# Binder substitutions at the surface of an LprI-like protein

## The starting interface

The starting design was a 69-residue helical minibinder set against the lysozyme inhibitor LprI-like N-terminal domain-containing protein of *Acinetobacter rudis*. All structures and outcomes described here were computed, and none was tested experimentally.

Target sequence: MMKILIQSLSLGSLITVSSLLYAAPVANELSKSFHLCTENANGIIEQAACLSNESDLQENRLKRIYTGLQSKLSSEQKEQLVISQQKWMAAKESDSILETIIYDHSQPENLQMKLNEIKRVKARADQLEQYLTITQ

Starting binder sequence: SKLLEKILKNSPNPSEMEQLYESVLRILKAAADDGDDEDAIAILSLDDEDEIEEVIIKKAQEAYRILYP

In silico complex, binder last:
Amino acid sequence: MMKILIQSLSLGSLITVSSLLYAAPVANELSKSFHLCTENANGIIEQAACLSNESDLQENRLKRIYTGLQSKLSSEQKEQLVISQQKWMAAKESDSILETIIYDHSQPENLQMKLNEIKRVKARADQLEQYLTITQ
Amino acid sequence: SKLLEKILKNSPNPSEMEQLYESVLRILKAAADDGDDEDAIAILSLDDEDEIEEVIIKKAQEAYRILYP
């Protein structure tokens, strides 16, 4: 069994390359607009404006993907999507409450909490987008 | 404009709110110029300047709540 994995030049190299390609987007970044915004931001006030814009972008993106996914699903599948989304929203709210208790409420940590929320919304949008791609 | 002046006059931090307004406007213009942000393009394409200003003020107020939750 171990020698099969060692002789991966013909098949294992392709599998390893494919696995690396799947693993490469593990650190999926927020929008290009957000990165440009934060690069040019002067202090926490402008950083908050960057976060506010990215929050709207990712929330609107999630909404569009969710609506598109619903339009592709059967009634039974839609029903499970509705339940899944409701439970995800409840978990997101619980995480926000938990972070309000964990963080020290300084302005930098308020920004960090917002960034964490945005990343959770983006991750959900990415997950639903993958489902949408499969159903097309 | 009158709407922006009213919001600034009633803000507890008018200087910071003005900076947020200008930052949001700059962000929207850059995003629309890039062509990848449909939401920014739609906002800046509204016919009514007061309506555009209302959207920017709303976004600036959201950013203010991030700073002061």

The binder's helix 2 lay along the target's Ile45, Glu46 and Ala49, while its helix 3 reached Asn60 and Arg64. Helix 4 covered a largely nonpolar patch around the target's Ala48, Leu51 and Leu111. Each trial altered the best binder so far, termed the reference, and was compared with it.

## Contacts of helices 2, 3 and 4

The first trial put arginine in place of Leu20 and serine in place of Asp39, and predicted binding deteriorated sharply. Leu20 had rested on the target's Ile45, while Asp39 had hydrogen-bonded to its Asn60 and paired with its Arg64. The variant could not be placed reliably, leaving the cause unresolved.

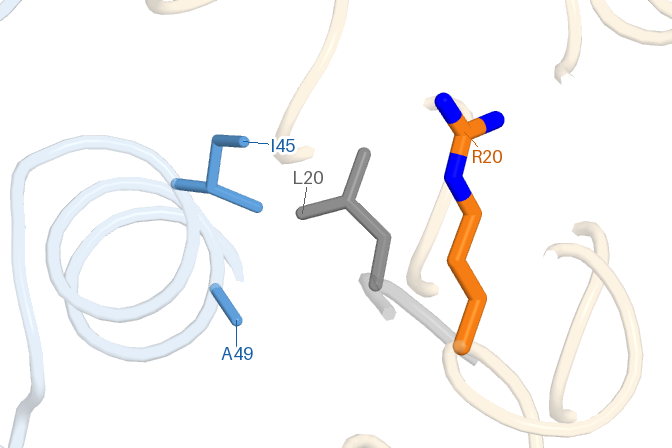
Arginine in place of Leu20, overlaid on the earlier pose near Ile45 and Ala49, with the old side chain gray, the new one orange and target residues blue. Only one of the repeated predictions is pictured each time, with dashes for its possible hydrogen bonds; a bond that most other predictions lack is treated as absent in the text.

With phenylalanine in place of both Ile66 and Pro69, modelled affinity worsened. Phe66 kept the target's Leu51, Ser52 and Lys114 but lost Ala48 and Leu111, and position 69 moved from the target's Asn110 to Thr100. A flat ring may have fitted less well than branched isoleucine.

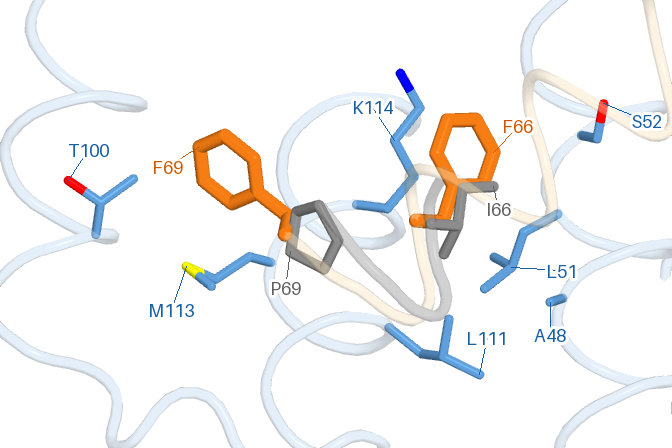
Phenylalanine in place of Ile66 and Pro69, with target residues including Leu51, Thr100 and Lys114.

The effect of aspartate in place of Glu16 and isoleucine in place of Ala63 was to reduce predicted binding greatly. The shorter Asp16 no longer reached the target's Ile45. Ile63 extended from the target's Ala48 onto Ala49, while the binder's Ile27 lost Cys37, Ala49 and Cys50, suggesting that the added bulk displaced helix 2.

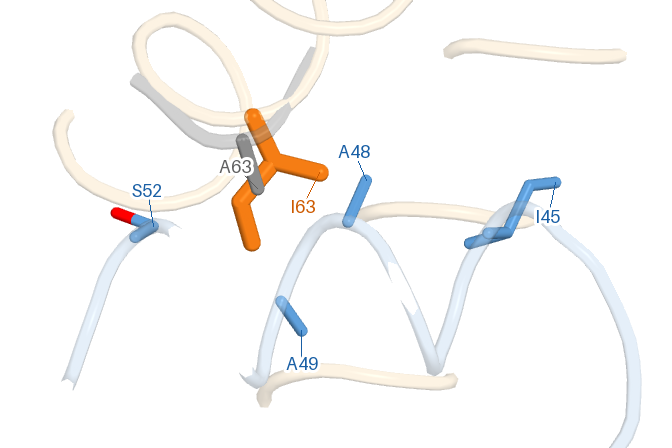
Isoleucine in place of Ala63, beside the target's Ala48 and Ala49.

## The polar surface from Lys32 to Asn60

Valine in place of Asp34, with glutamate in place of Asp39, gave a computed gain in affinity. Val34 settled against the target's Lys32, which aspartate had only grazed, and the binder's Asp36 gained hydrogen bonds to the Lys32 backbone and Ser33. Glu39 kept its bond to the target's Asn60, but lost the Arg64 salt bridge and approached the like-charged Asp56. The better-anchored loop may have outweighed these costs. Both substitutions entered the reference.

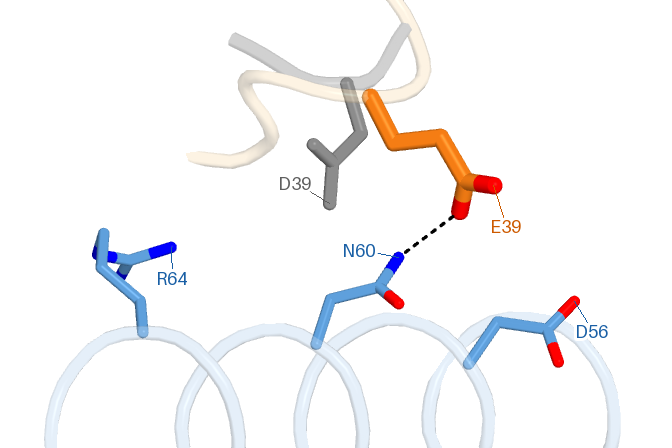
Glutamate in place of Asp39, with the target's Asp56, Asn60 and Arg64.

With valine in place of Ala31 and asparagine in place of Asp36, predicted binding fell steeply. Val31 pressed on the target's Ser33, which alanine had scarcely met, and Asn36 kept none of aspartate's hydrogen bonds. The binder's Asp37 also left the target's Asn53 and Leu57. Either crowding or the lost charge could have loosened the loop.

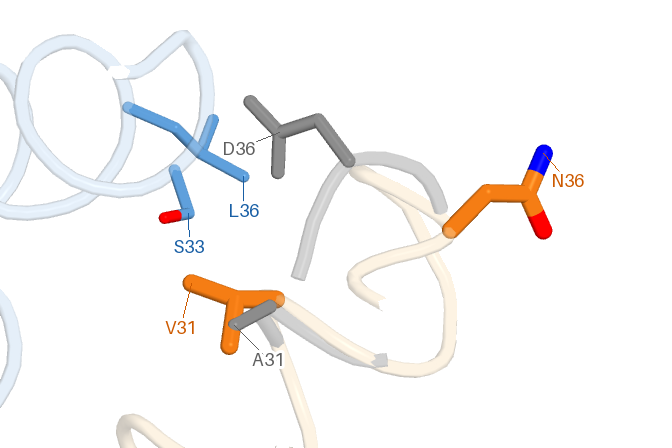
Valine in place of Ala31 and asparagine in place of Asp36, near the target's Ser33 and Leu36, with the old binder overlaid on the new pose.

Lysine in place of Glu62 was tried alone, and modelled affinity improved. Glutamate had faced the negative charge of the target's Asp56, whereas lysine formed salt bridges with Asp56 and Glu59 and a hydrogen bond to Ser55. Exchanging repulsion for attraction probably explained the gain, despite the target's nearby Lys114. Lys62 was carried forward.

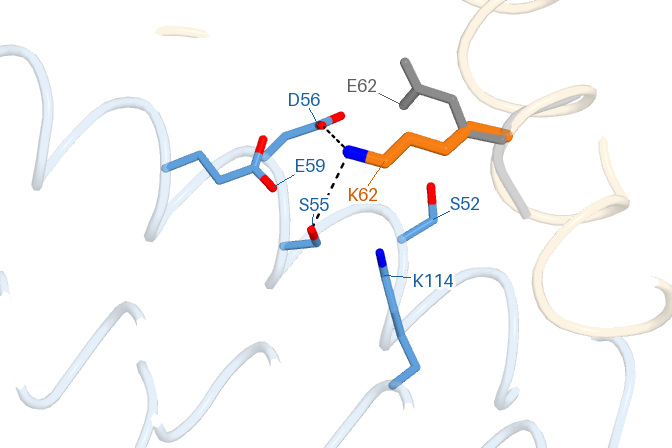
Lysine in place of Glu62, among the target's Ser55, Asp56, Glu59 and Lys114.

## The central helices and the binder's C-terminus

Alanine in place of Ser23, together with valine in place of Ile27, improved predicted binding. Ala23 lay against the target's Glu46, which serine had only brushed, and Val27 retained isoleucine's partners, Cys37, Ala49, Cys50 and Asn53. The binder's Val24 now reached the target's Ala49, and its Lys59 bonded to Asn53. Smaller side chains may have let helix 2 sit closer, although some peripheral contacts disappeared. The pair joined the reference.

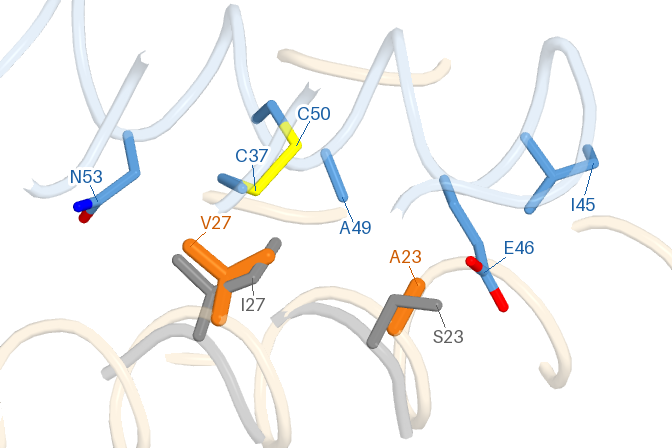
Alanine in place of Ser23 and valine in place of Ile27, with target residues including Cys37, Glu46 and Ala49.

Asparagine in place of Tyr68 produced no appreciable change in computed affinity. Both residues hydrogen-bonded to the target's Gln107, so the aromatic ring appeared dispensable. The reference kept tyrosine.

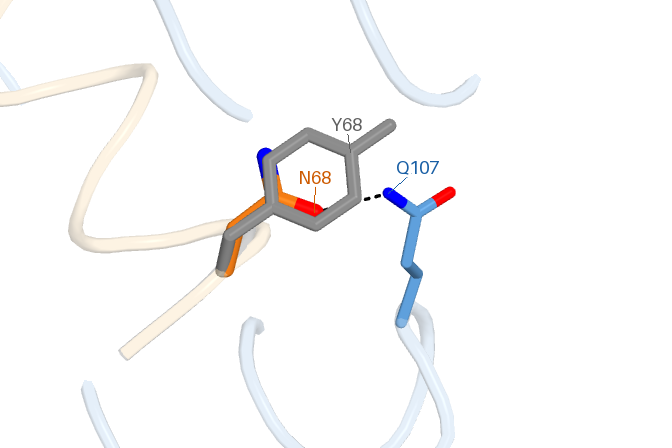
Asparagine in place of Tyr68, beside the target's Gln107.

With arginine in place of Ile66 and valine in place of Leu67, predicted binding deteriorated severely. Arg66 gave up the target's Leu51, Ser52 and Leu111 and lay against the like-charged Lys114. Val67 kept the target's Ile44 but lost Ala48. Reduced cover of the nonpolar patch and charge repulsion were both plausible causes.

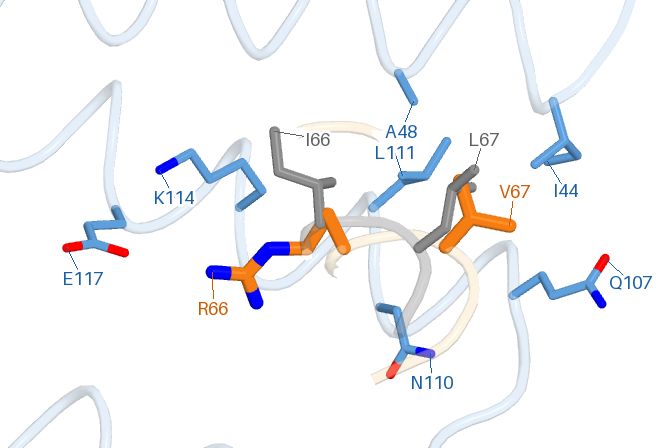
Arginine in place of Ile66 and valine in place of Leu67, with target residues including Ile44, Leu111 and Lys114.

Tryptophan in place of Glu39 and leucine in place of Ala63 were tried together, and modelled affinity worsened greatly. The binder shifted, position 39 lost its bond to the target's Asn60, and position 63 moved from Ala48 to Ala49. Helix 2 shed contacts, as it had with Ile63, although either bulky residue could have been responsible.

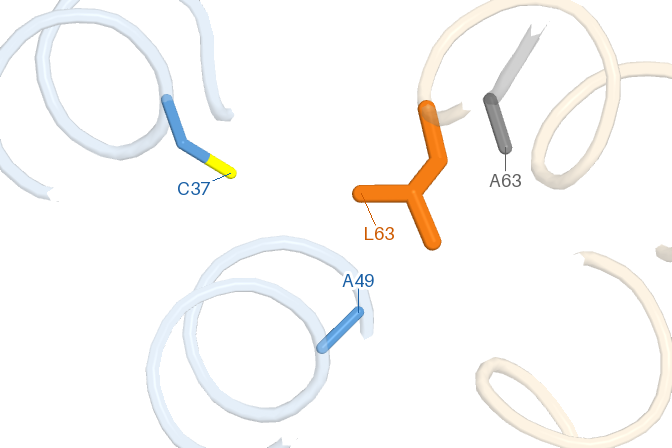
Leucine in place of Ala63, near the target's Cys37 and Ala49, with the old binder overlaid on the new pose.

Glutamate in place of Leu67 reduced predicted binding drastically. Leucine had covered the target's Ile44 and Ala48 while its backbone bonded to Asn110. Glutamate found no lasting partner and the binder shifted, probably because burying a carboxylate against nonpolar residues is costly.

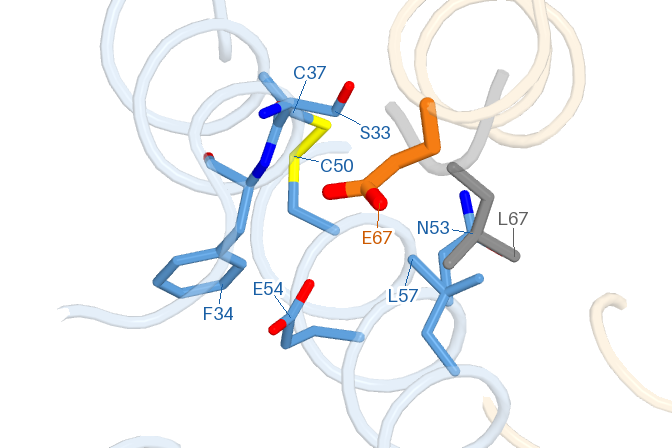
Glutamate in place of Leu67, with target residues including Ser33, Cys37 and Asn53, and the old binder overlaid on the new pose.

Arginine in place of Lys62, with asparagine in place of Ile66, brought a large computed loss in affinity. The binder adopted a different pose, with Arg62 leaving the target's Asp56 and Glu59 for Glu46, and both new residues meeting its Asn40. Since arginine preserved the charge, losing the nonpolar Ile66 seemed the likelier cause, though neither was tested alone.

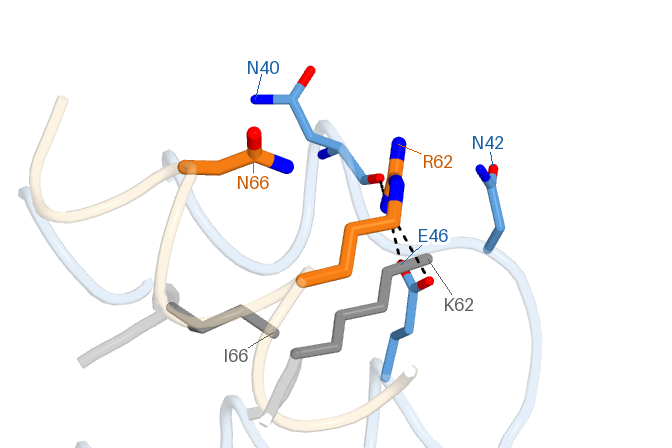
Arginine in place of Lys62 and asparagine in place of Ile66, near the target's Asn40 and Glu46, with the old binder overlaid on the new pose.

## The ends of helix 2 and the contact at Ala48

With alanine in place of Val34 and leucine in place of Glu51, predicted binding declined steeply. Ala34 lost the target's Lys32 and only skimmed Ser33, while position 51 had no stable target partner before or after. Valine's packing may have mattered, but the contacts did not fully explain so large a loss.

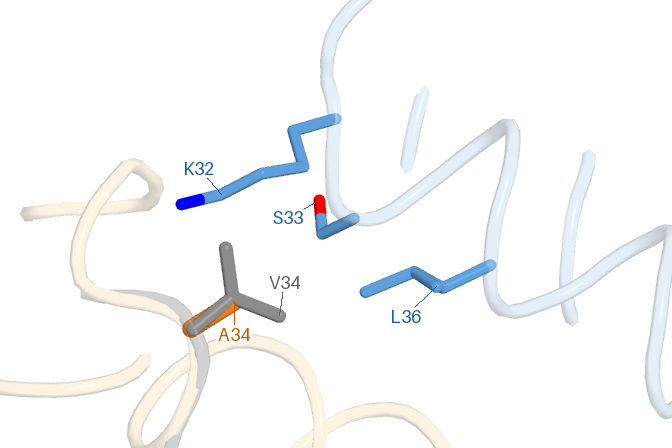
Alanine in place of Val34, with the target's Lys32, Ser33 and Leu36.

Serine in place of Ala31 and methionine in place of Ala63 lowered modelled affinity. Ser31 gained a hydrogen bond to the target's Asn53, and Met63 spread from Ala48 over Ile45, Ala49 and Ser52. However, the binder's Glu16, Ala23 and Val24 lost their target contacts, again suggesting that bulk at position 63 lifted helix 2.

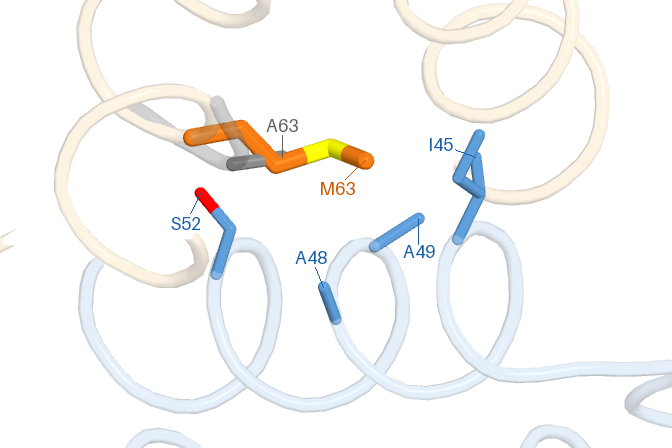
Methionine in place of Ala63, with the target's Ile45, Ala48, Ala49 and Ser52.

Isoleucine in place of Glu16 did essentially nothing to predicted binding, and the reference was retained. Ile16 made only a glancing contact with the target's Ile45, so glutamate's packing there appeared unimportant. This pointed toward Ile63 as the cause of the earlier loss with Asp16.

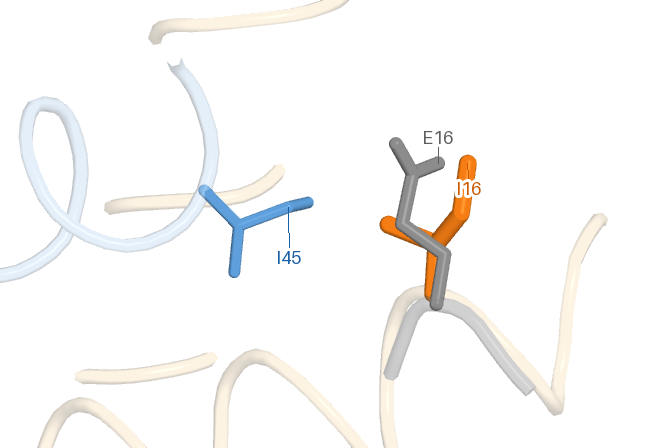
Isoleucine in place of Glu16, beside the target's Ile45.

Arginine in place of Ala63 gave a large loss in computed affinity. It kept the target's Ala48, added Ser52 and bonded to the Ala49 backbone, but the binder's Val24 lost Ala49, its Val27 lost Cys50, and its Lys59 lost the backbone bond to Ser52. This lone substitution supported the inference that position 63 had little room.

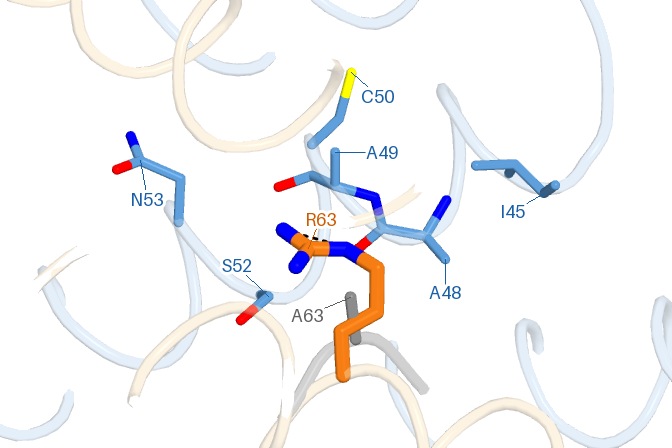
Arginine in place of Ala63, with target residues including Ala48, Ala49 and Ser52.

## What the target wants from a binder

The best design carried Ala23, Val27, Val34, Glu39 and Lys62. It had a confidently modelled interface and was predicted to bind far better than the starting design.

Final binder sequence: SKLLEKILKNSPNPSEMEQLYEAVLRVLKAAADVGDDEEAIAILSLDDEDEIEEVIIKKAQKAYRILYP

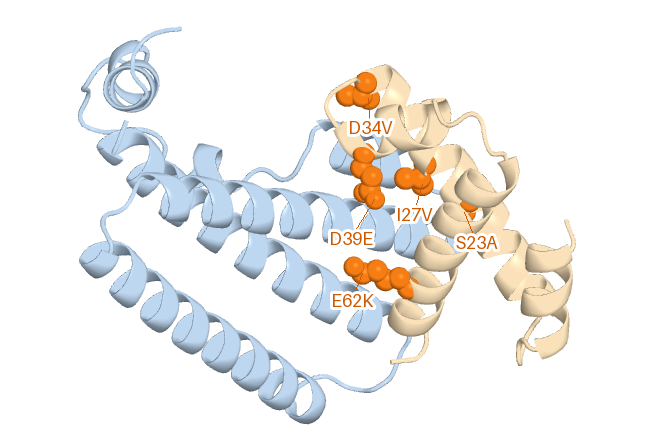
The final complex, with the target pale blue, the binder pale orange and side chains differing from the start as orange spheres.

The predictions favored aliphatic residues, Ile66 and Leu67, over the target's Ile44, Ala48, Leu51 and Leu111, and compact ones, Ala23, Val27 and Ala63, against its central helix. Around this core they favored lysine at binder position 62, facing the target's Asp56 and Glu59, and Val34 and Asp36 against its Lys32 and Ser33. An acidic residue at position 39 supplied the bond to the target's Asn60, although several of these preferences rested on paired substitutions.

Binder positions 16 and 68 each tolerated a change. The features to avoid, by these predictions, were bulk at position 63, charge at 67, a negative charge at 62, and aromatic or polar residues at 66. A new local contact was generally a poor exchange for close packing elsewhere along the helices.